Side-chain replacements in a minibinder against a plasmid stabilization protein

The surface covered by the binder is a largely helical face of a plasmid stabilization protein from Alphaproteobacteria, where nonpolar side chains lie among charged ones. The binder is a helical protein of 92 residues. All structures and changes in binding described here are computed rather than measured.

Target sequence: MARTTPAQKHTIERVMHEFKEGELEQRSGRRVTNPKQAIAIALREAGASNQETPEQNRSTFRRTRHKERETRAQASRADLYEEAKRRNIKGRSRMSRSELEQALNR

Starting binder sequence: MSSEELSKLLESFEGVKEAKEKAEKAGYGEIWKIFLKFMDLYIPKEKKGKSKELIEDAAEIQAAIFDYWMREASDEELKKFIEELKEEIKNQ

Co-folded model of the target and the binder:
């Protein structure tokens, strides 16, 4: 198993953030209130699940990354700035919406 | 791997030592012990101590989770998360 990449770390942090804010949902649409389940979801979305083959993990993370990019394409500058702040992206106050989106998509 | 060896490995990862020290200053010194027990829940029993790579991956995941909560949660939110984790560990 390879070391977690920055992109995987950011996915894990996003899921933890959604959980903390009461925004994380199961496939059924029910809110996730159990921290064990929230962590399991983070692992799966980051392609780091021990319950899946390496090929399944790569496919899942590719899909996660695509969905994350789609969400950012529709996000306001204010929303993108808040994510950049959580990631401690330097120079974020001087970035346009497009620059923030590019930095977050890396 | 012993609890002490695992703790030492985890502290070698970026941000984990600082997060542990922050929790201790805030009076949540037990959070480190909770994280060690939580990792035991996510590594299959038959693989514990058999794969350094599995342990390292789990450590980086835990560091990312721990770092997020210590940076972003209020004291009340962190207390709630800790107590819920304690309950999950207790019920295993």
């Amino acid at each position: 198993m390879a070391r977690t990449t920055p992109a995987q770390k950011h996915t894990i942090e996003r899921v933890m953030h959604e959980f903390k804010e009461g925004e994380l949902e199961q496939r059924s649409g029910r809110r996730v209130t159990n921290p064990k389940q929230a962590i399991a979801i983070a692992l799966r979305e980051a392609g780091a699940s021990n319950q899946e083959t390496p090929e399944q993990n790569r496919s899942t993370f590719r899909r996660t990354r695509h969905k994350e990019r789609e969400t950012r394409a529709q996000a306001s500058r204010a929303d993108l700035y808040e994510e950049a702040k959580r990631r401690n992206i330097k120079g974020r106050s001087r970035m346009s919406r497009s620059e923030l989106e590019q930095a977050l998509n890396r | 791997m012993s609890s002490e060896e695992l703790s030492k490995l985890l502290e070698s990862f970026e941000g984990v030592k600082e997060a542990k020290e922050k929790a201790e200053k805030a009076g949540y010194g037990e959070i480190w012990k909770i994280f060690l027990k939580f990792m035991d829940l996510y590594i299959p029993k038959e693989k514990k101590g058999k794969s350094k790579e599995l342990i390292e991956d789990a450590a980086e995941i835990q560091a990312a989770i721990f770092d997020y909560w210590m940076r972003e949660a209020s004291d009340e939110e962190l207390k709630k998360f800790i107590e819920e984790l304690k309950e999950e560990i207790k019920n295993q």

Each variant is made from, and compared with, the best design so far, called the template. Replaced residues always belong to the binder.

The first variant changes Ile31 to Ala in helix 3 and Gln62 to Phe in helix 4, and it ranks far better. Position 31 makes no steady contact with the target before or after. Neither does Gln62, but Phe62 reaches the target's Ile39 and Leu43. Covering these aliphatic side chains with an aromatic ring probably explains the gain, although the replacements are not tested separately. Both enter the template.

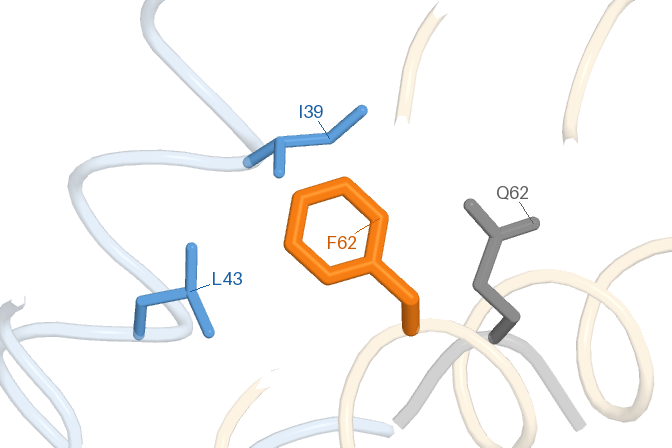
Gln62 to Phe, with the old side chain gray, the new one orange, and target residues Ile39 and Leu43 blue. Each close-up shows one of several predicted models, with close polar atoms joined by dashes; the discussion ignores those that don't recur across predictions.

Changing Tyr42 to Phe in helix 3 and Glu84 to Ser in helix 5 is predicted to be neutral. Phe42 keeps the contact with target Leu43 and adds Lys36, Ile39 and Ala40, while Ser84 still meets target Pro35. The binder's Ala64, however, loses target Ile12. Extra contacts need not improve a design, and the template stays.

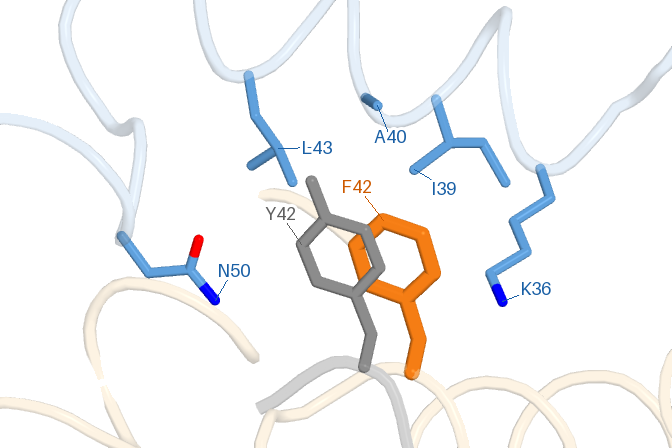
Tyr42 to Phe beside target Lys36, Ile39, Ala40 and Leu43.

With Tyr68 to Ser in helix 4 and Glu88 to Thr in helix 5, the predicted effect is strongly negative. Tyr68 lies across the target's Glu13, Met16, His17 and Lys20 and hydrogen-bonds to His17, whereas serine reaches only Glu13. Thr88 also lacks the glutamate's hydrogen bond to target Asn34. Losing the broad aromatic surface is probably the larger cost.

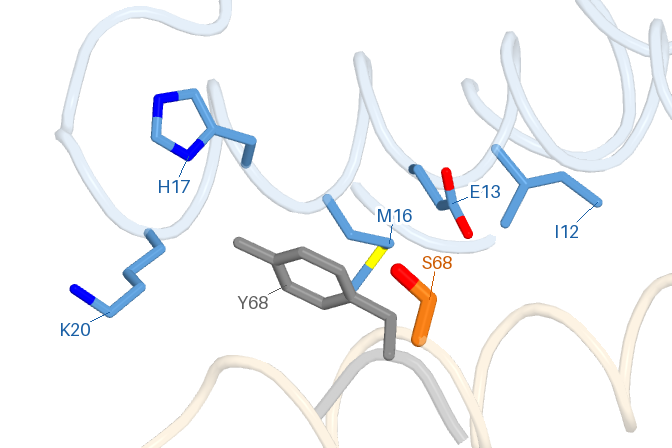
Tyr68 to Ser with target Glu13, Met16, His17 and Lys20.

A variant carrying Glu56 to Gln in helix 4 and Phe81 to His in helix 5 ranks about level with the template and is set aside. Histidine, also a flat ring, preserves the contacts with target Phe19 and Pro35. Gln56 gains a hydrogen bond to the backbone of target Met1, but some aromatic packing is lost elsewhere.

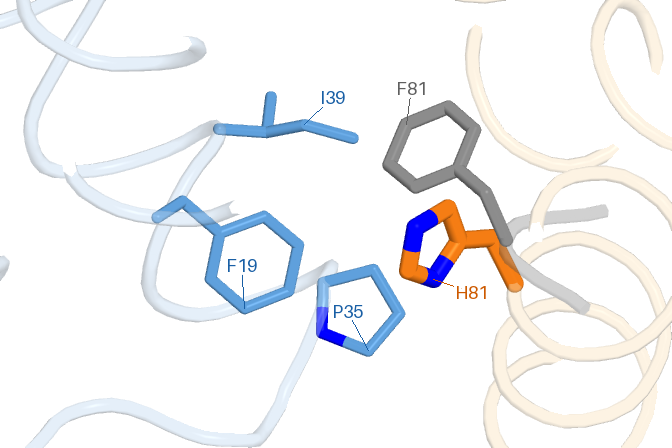
Phe81 to His near target Phe19, Pro35 and Ile39.

Glu53 to Lys and Trp69 to Tyr, both in helix 4, are predicted to be tolerated, without a gain that would carry them forward. Position 53 has no lasting contact in either form. Tyr69 gives up target Phe19 but still rests against Met16 and Lys20, suggesting that a smaller aromatic ring suffices.

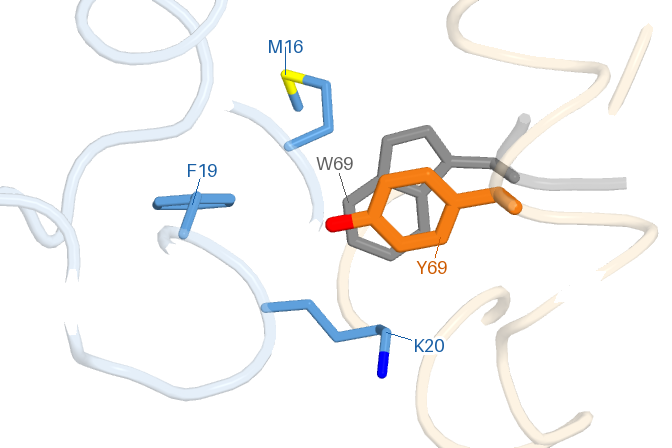
Trp69 to Tyr with target Met16, Phe19 and Lys20.

Changing Lys47 to Tyr in helix 3 and Asp57 to Ser in helix 4 is predicted to be beneficial. Lys47 only grazes target Asn50, whereas tyrosine lies against Leu43 and Asn50 and hydrogen-bonds to the backbone of Ala48. A ring bearing a hydroxyl seems to suit this border between nonpolar helix surface and polar loop. Ser57 bonds to the backbone of target Met1, and the binder's Lys50 and Leu54 also join the interface. Both replacements pass into the template.

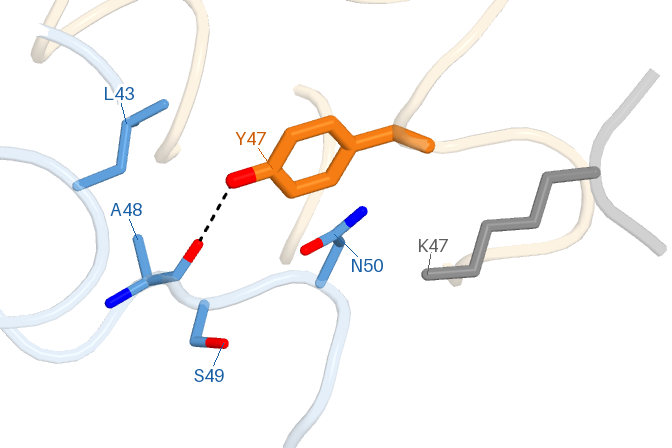
Lys47 to Tyr near target Leu43, Ala48 and Asn50, with the old binder superposed on the new pose.

The pairing of Phe38 to Asp with Tyr47 to Gln, both in helix 3, ranks far worse. Phe38 covers the target's Lys36 and Ile39, but aspartate merely brushes Lys36. Gln47 keeps none of the tyrosine's contacts, and the binder's Glu46 and Lys50 lose their hydrogen bonds to target Asn50. Two rings go at once, so this variant alone cannot apportion the loss.

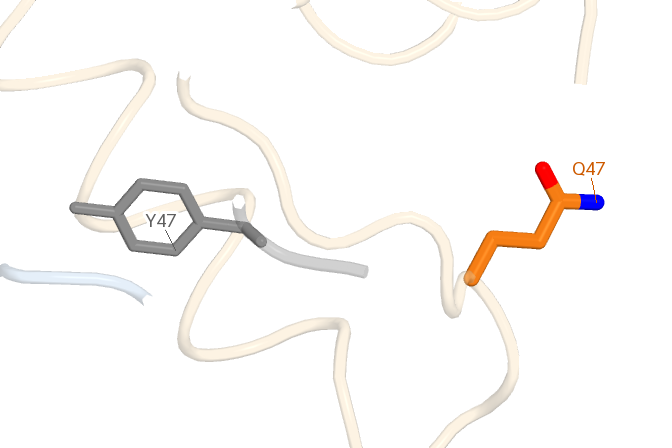
Tyr47 to Gln, with the old binder superposed on the new pose and no target residue near enough to draw.

For Ser57 to Asp with Glu84 to Gln, the calculation shows no clear preference, and the template is retained. Asp57 loses the hydrogen bond to target Met1, while Gln84 stays against target Pro35 and bonds to the backbone of Thr33. Unless these effects cancel, restoring aspartate costs little, which points to Tyr47 as the main source of the earlier gain.

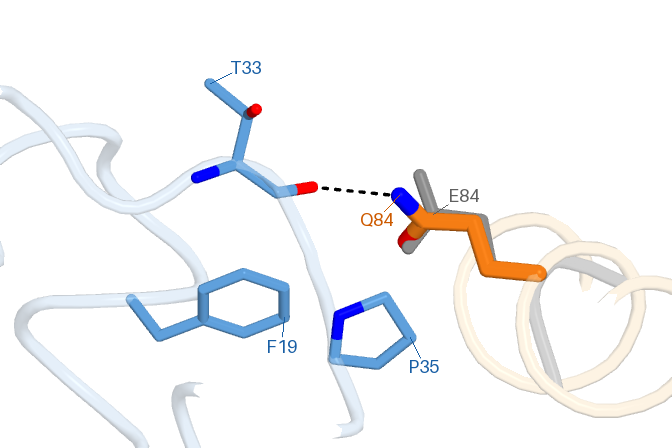
Glu84 to Gln beside target Phe19, Thr33 and Pro35.

Phe38 to Glu together with Glu56 to Val is predicted to be neutral and is not adopted. Glu38 has no persistent partner on the target, and position 56 shifts from target Ala2 to Met1. The packing of Phe38 on target Lys36 and Ile39 thus appears dispensable here, making Gln47 the likelier cause of the drop in the Asp38 variant.

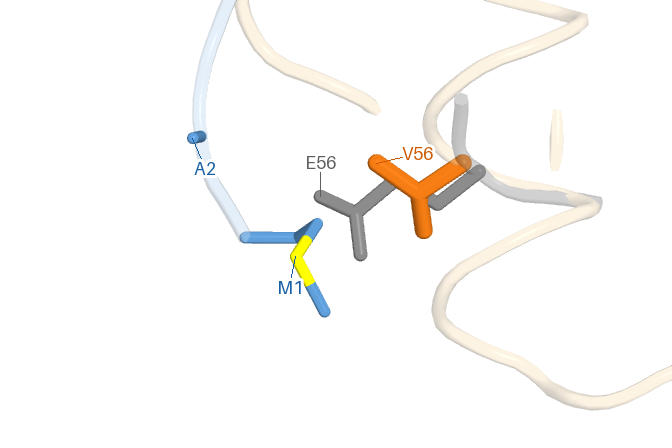
Glu56 to Val near target Met1 and Ala2.

Two charge reversals in helix 4, Glu53 to Lys and Glu56 to Arg, rank about the same as the template, which stays. Lys53 loses the glutamate's hydrogen bond to the backbone of target Met1, and Arg56 leaves target Ala2 and only skims Met1. Chain ends are often mobile, which may be why these contacts seem to count for little.

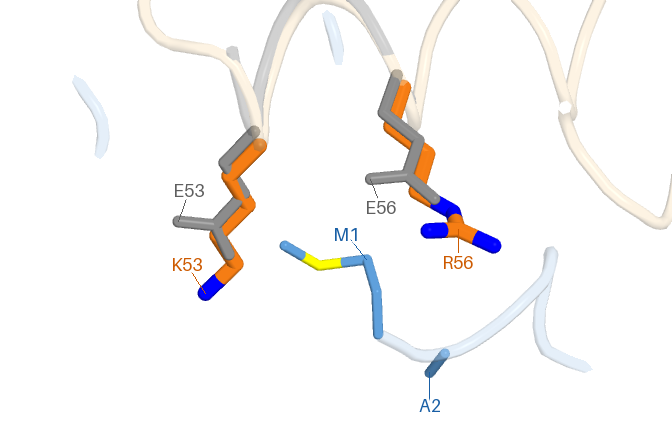
Glu56 to Arg and Glu53 to Lys near target Met1 and Ala2.

Changing Glu14 to Arg in helix 2 and Glu77 to Arg in helix 5 has little predicted effect and leaves the template in place. Arg14 brings positive charge near target Arg3, which loses its salt bridge with the binder's Glu60. Arg77 trades a salt bridge with target Lys20 for a hydrogen bond to its backbone, and removes a negative charge beside target Glu21. These effects may offset one another, or each may be small.

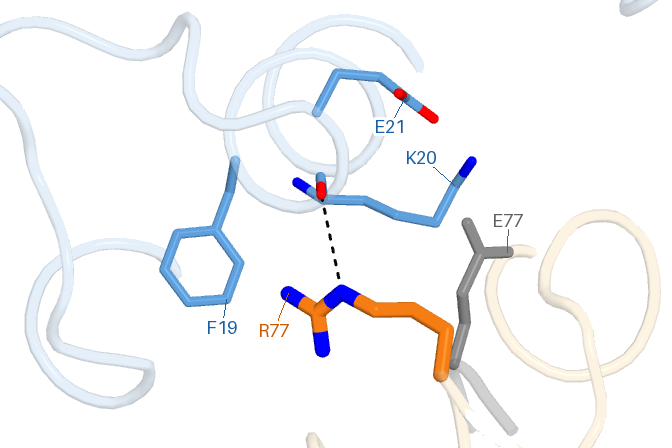
Glu77 to Arg beside target Phe19, Lys20 and Glu21.

Phe38 to Ser combined with Tyr42 to Gln is disfavored by the calculation. Ser38 drops out of the interface. Gln42 touches target Ile39 and Leu43 and forms hydrogen bonds with Lys36 and Asn50, but the binder's Tyr47 parts from Leu43. Since Glu38 and Phe42 are each tolerated, the cost may lie in losing the ring at position 42, or both rings together.

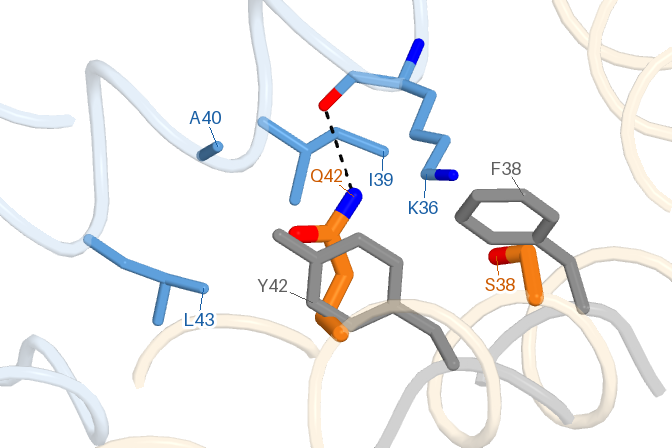
Tyr42 to Gln and Phe38 to Ser with target Lys36, Ile39, Ala40 and Leu43.

Gly15 to Trp in helix 2, together with Phe38 to Asn, is predicted to be highly damaging. Gly15 lies just within reach of target Arg3, but neither new side chain holds a contact. Elsewhere, the binder's Glu18, Glu46 and Tyr47 lose interactions with target Arg3, Asn50 and Leu43, respectively. A bulky tryptophan might disturb the binder's own helix packing, although the contacts do not settle the cause.

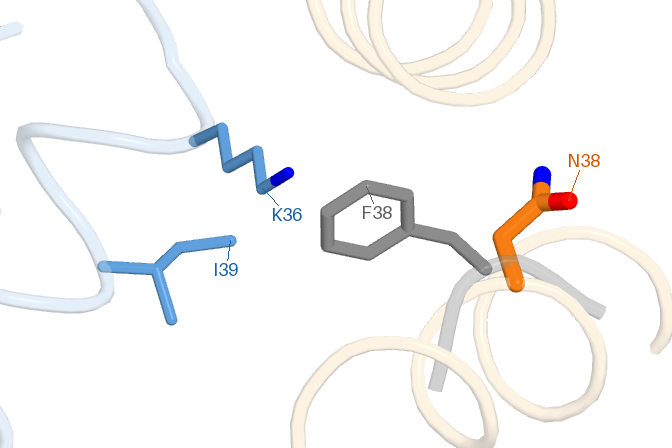
Phe38 to Asn near target Lys36 and Ile39.

The variant with Ala58 to Leu and Ile65 to Tyr, both in helix 4, ranks far worse. In the template, Ala58 lightly touches target Leu43, and Ile65 sits against target Met16 and Ile39. The variant cannot be placed reliably on the target, so its contacts are unknown. One or both larger side chains plausibly overfill the center of the interface.

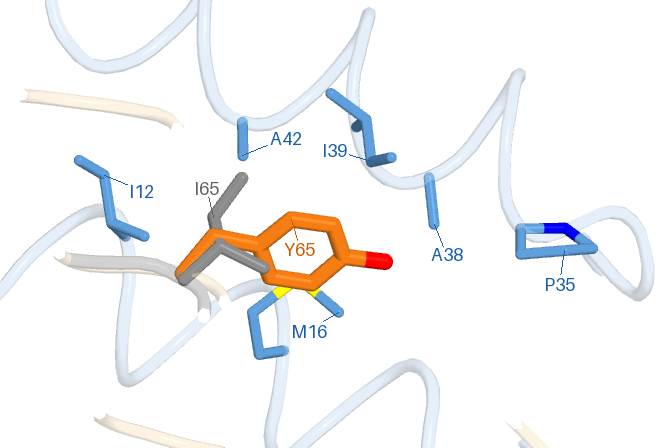
Ile65 to Tyr among target Ile12, Met16, Ile39 and Ala42.

Glu46 to Gln in helix 3 and Glu88 to Leu are predicted to be tolerated but are not kept. Position 46 bonds to target Asn50 through its backbone, which glutamine can also do. Leu88 remains against target Lys36 without the hydrogen bond to Asn34. That bond therefore seems optional, supporting the view that the Ser68 variant suffers mainly from its missing tyrosine.

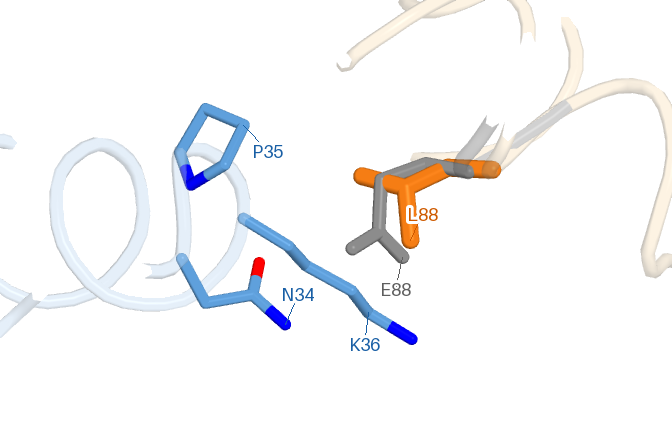
Glu88 to Leu beside target Asn34, Pro35 and Lys36.

For Tyr47 to Ile with Glu88 to Asp, the predicted effect is large and negative. Ile47 still meets target Asn50 but loses Leu43 and, lacking a hydroxyl, the hydrogen bond to Ala48. Asp88 keeps the bond to target Asn34 but no longer rests on Lys36. Together with the Gln47 variant, this suggests that position 47 needs both the reach and the polar tip of tyrosine, though Asp88 may contribute.

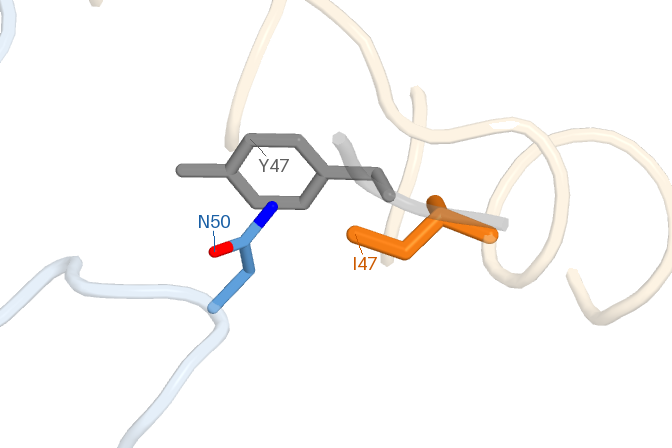
Tyr47 to Ile near target Asn50, with the old binder superposed on the new pose.

Changing Glu56 to Gln and Glu60 to Val in helix 4 is predicted to be neutral, so the template stands. Val60 still touches target Arg3 but cannot form the salt bridge, and Gln56 moves from target Ala2 to bond with the backbone of Met1. This salt bridge also disappears in other neutral variants, so it probably adds little.

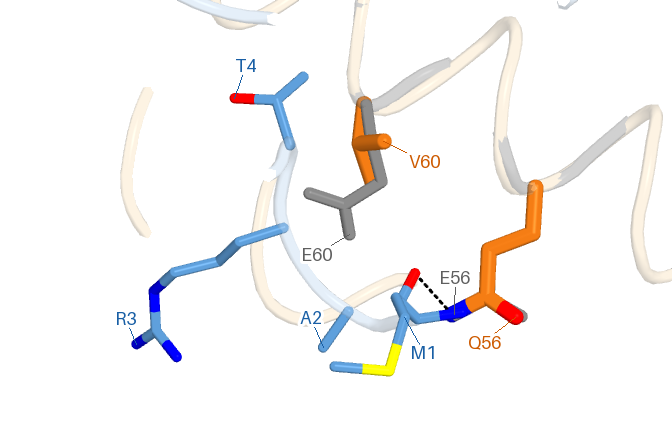
Glu60 to Val and Glu56 to Gln along target Met1, Ala2, Arg3 and Thr4.

With Glu56 to Arg and Ile65 to Val, the rank is essentially unchanged, and neither is adopted. Arg56 exchanges target Ala2 for a glancing contact with Arg3. Val65, one carbon smaller than isoleucine, keeps target Met16 and loses Ile39. A slightly smaller branched side chain apparently fits this nonpolar site adequately.

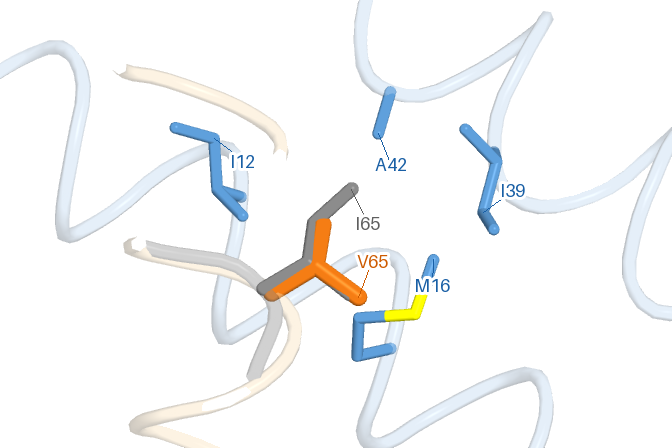
Ile65 to Val with target Ile12, Met16, Ile39 and Ala42.

The best design overall carries Ile31 to Ala, Lys47 to Tyr, Asp57 to Ser and Gln62 to Phe. It ranks far better than the starting binder, and its interface is predicted with confidence.

Final binder sequence: MSSEELSKLLESFEGVKEAKEKAEKAGYGEAWKIFLKFMDLYIPKEYKGKSKELIESAAEIFAAIFDYWMREASDEELKKFIEELKEEIKNQ

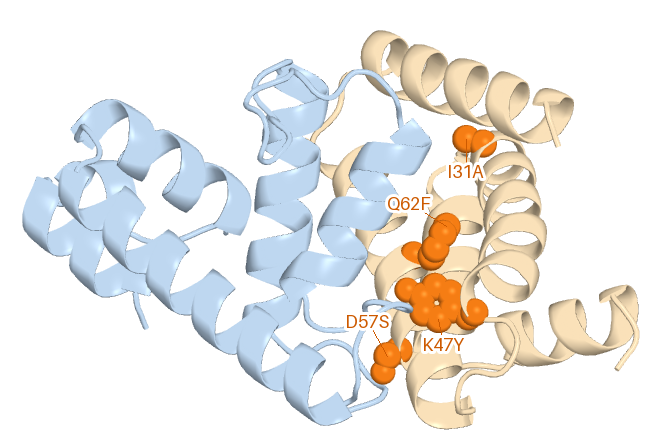
The final complex, with the target pale blue, the binder pale orange, and the side chains that differ from the start as orange spheres.

Against this target, the predictions favor aromatic side chains at three binder positions: phenylalanine at 62 over target Ile39, tyrosine at 68 across the target helix from Glu13 to Lys20, and tyrosine at 47 between target Leu43 and the following loop. Each assignment is inferred from paired replacements. Around these anchors, the calculation accepts isoleucine or valine at binder position 65 and alternative rings at 42, 69 and 81, and it is largely indifferent to the charges tried near the target's N terminus. It disfavors variants that remove either anchoring tyrosine, make positions 38 and 42 both polar and nonaromatic, enlarge 58 and 65 together, or pair a bulky residue at 15 with asparagine at 38.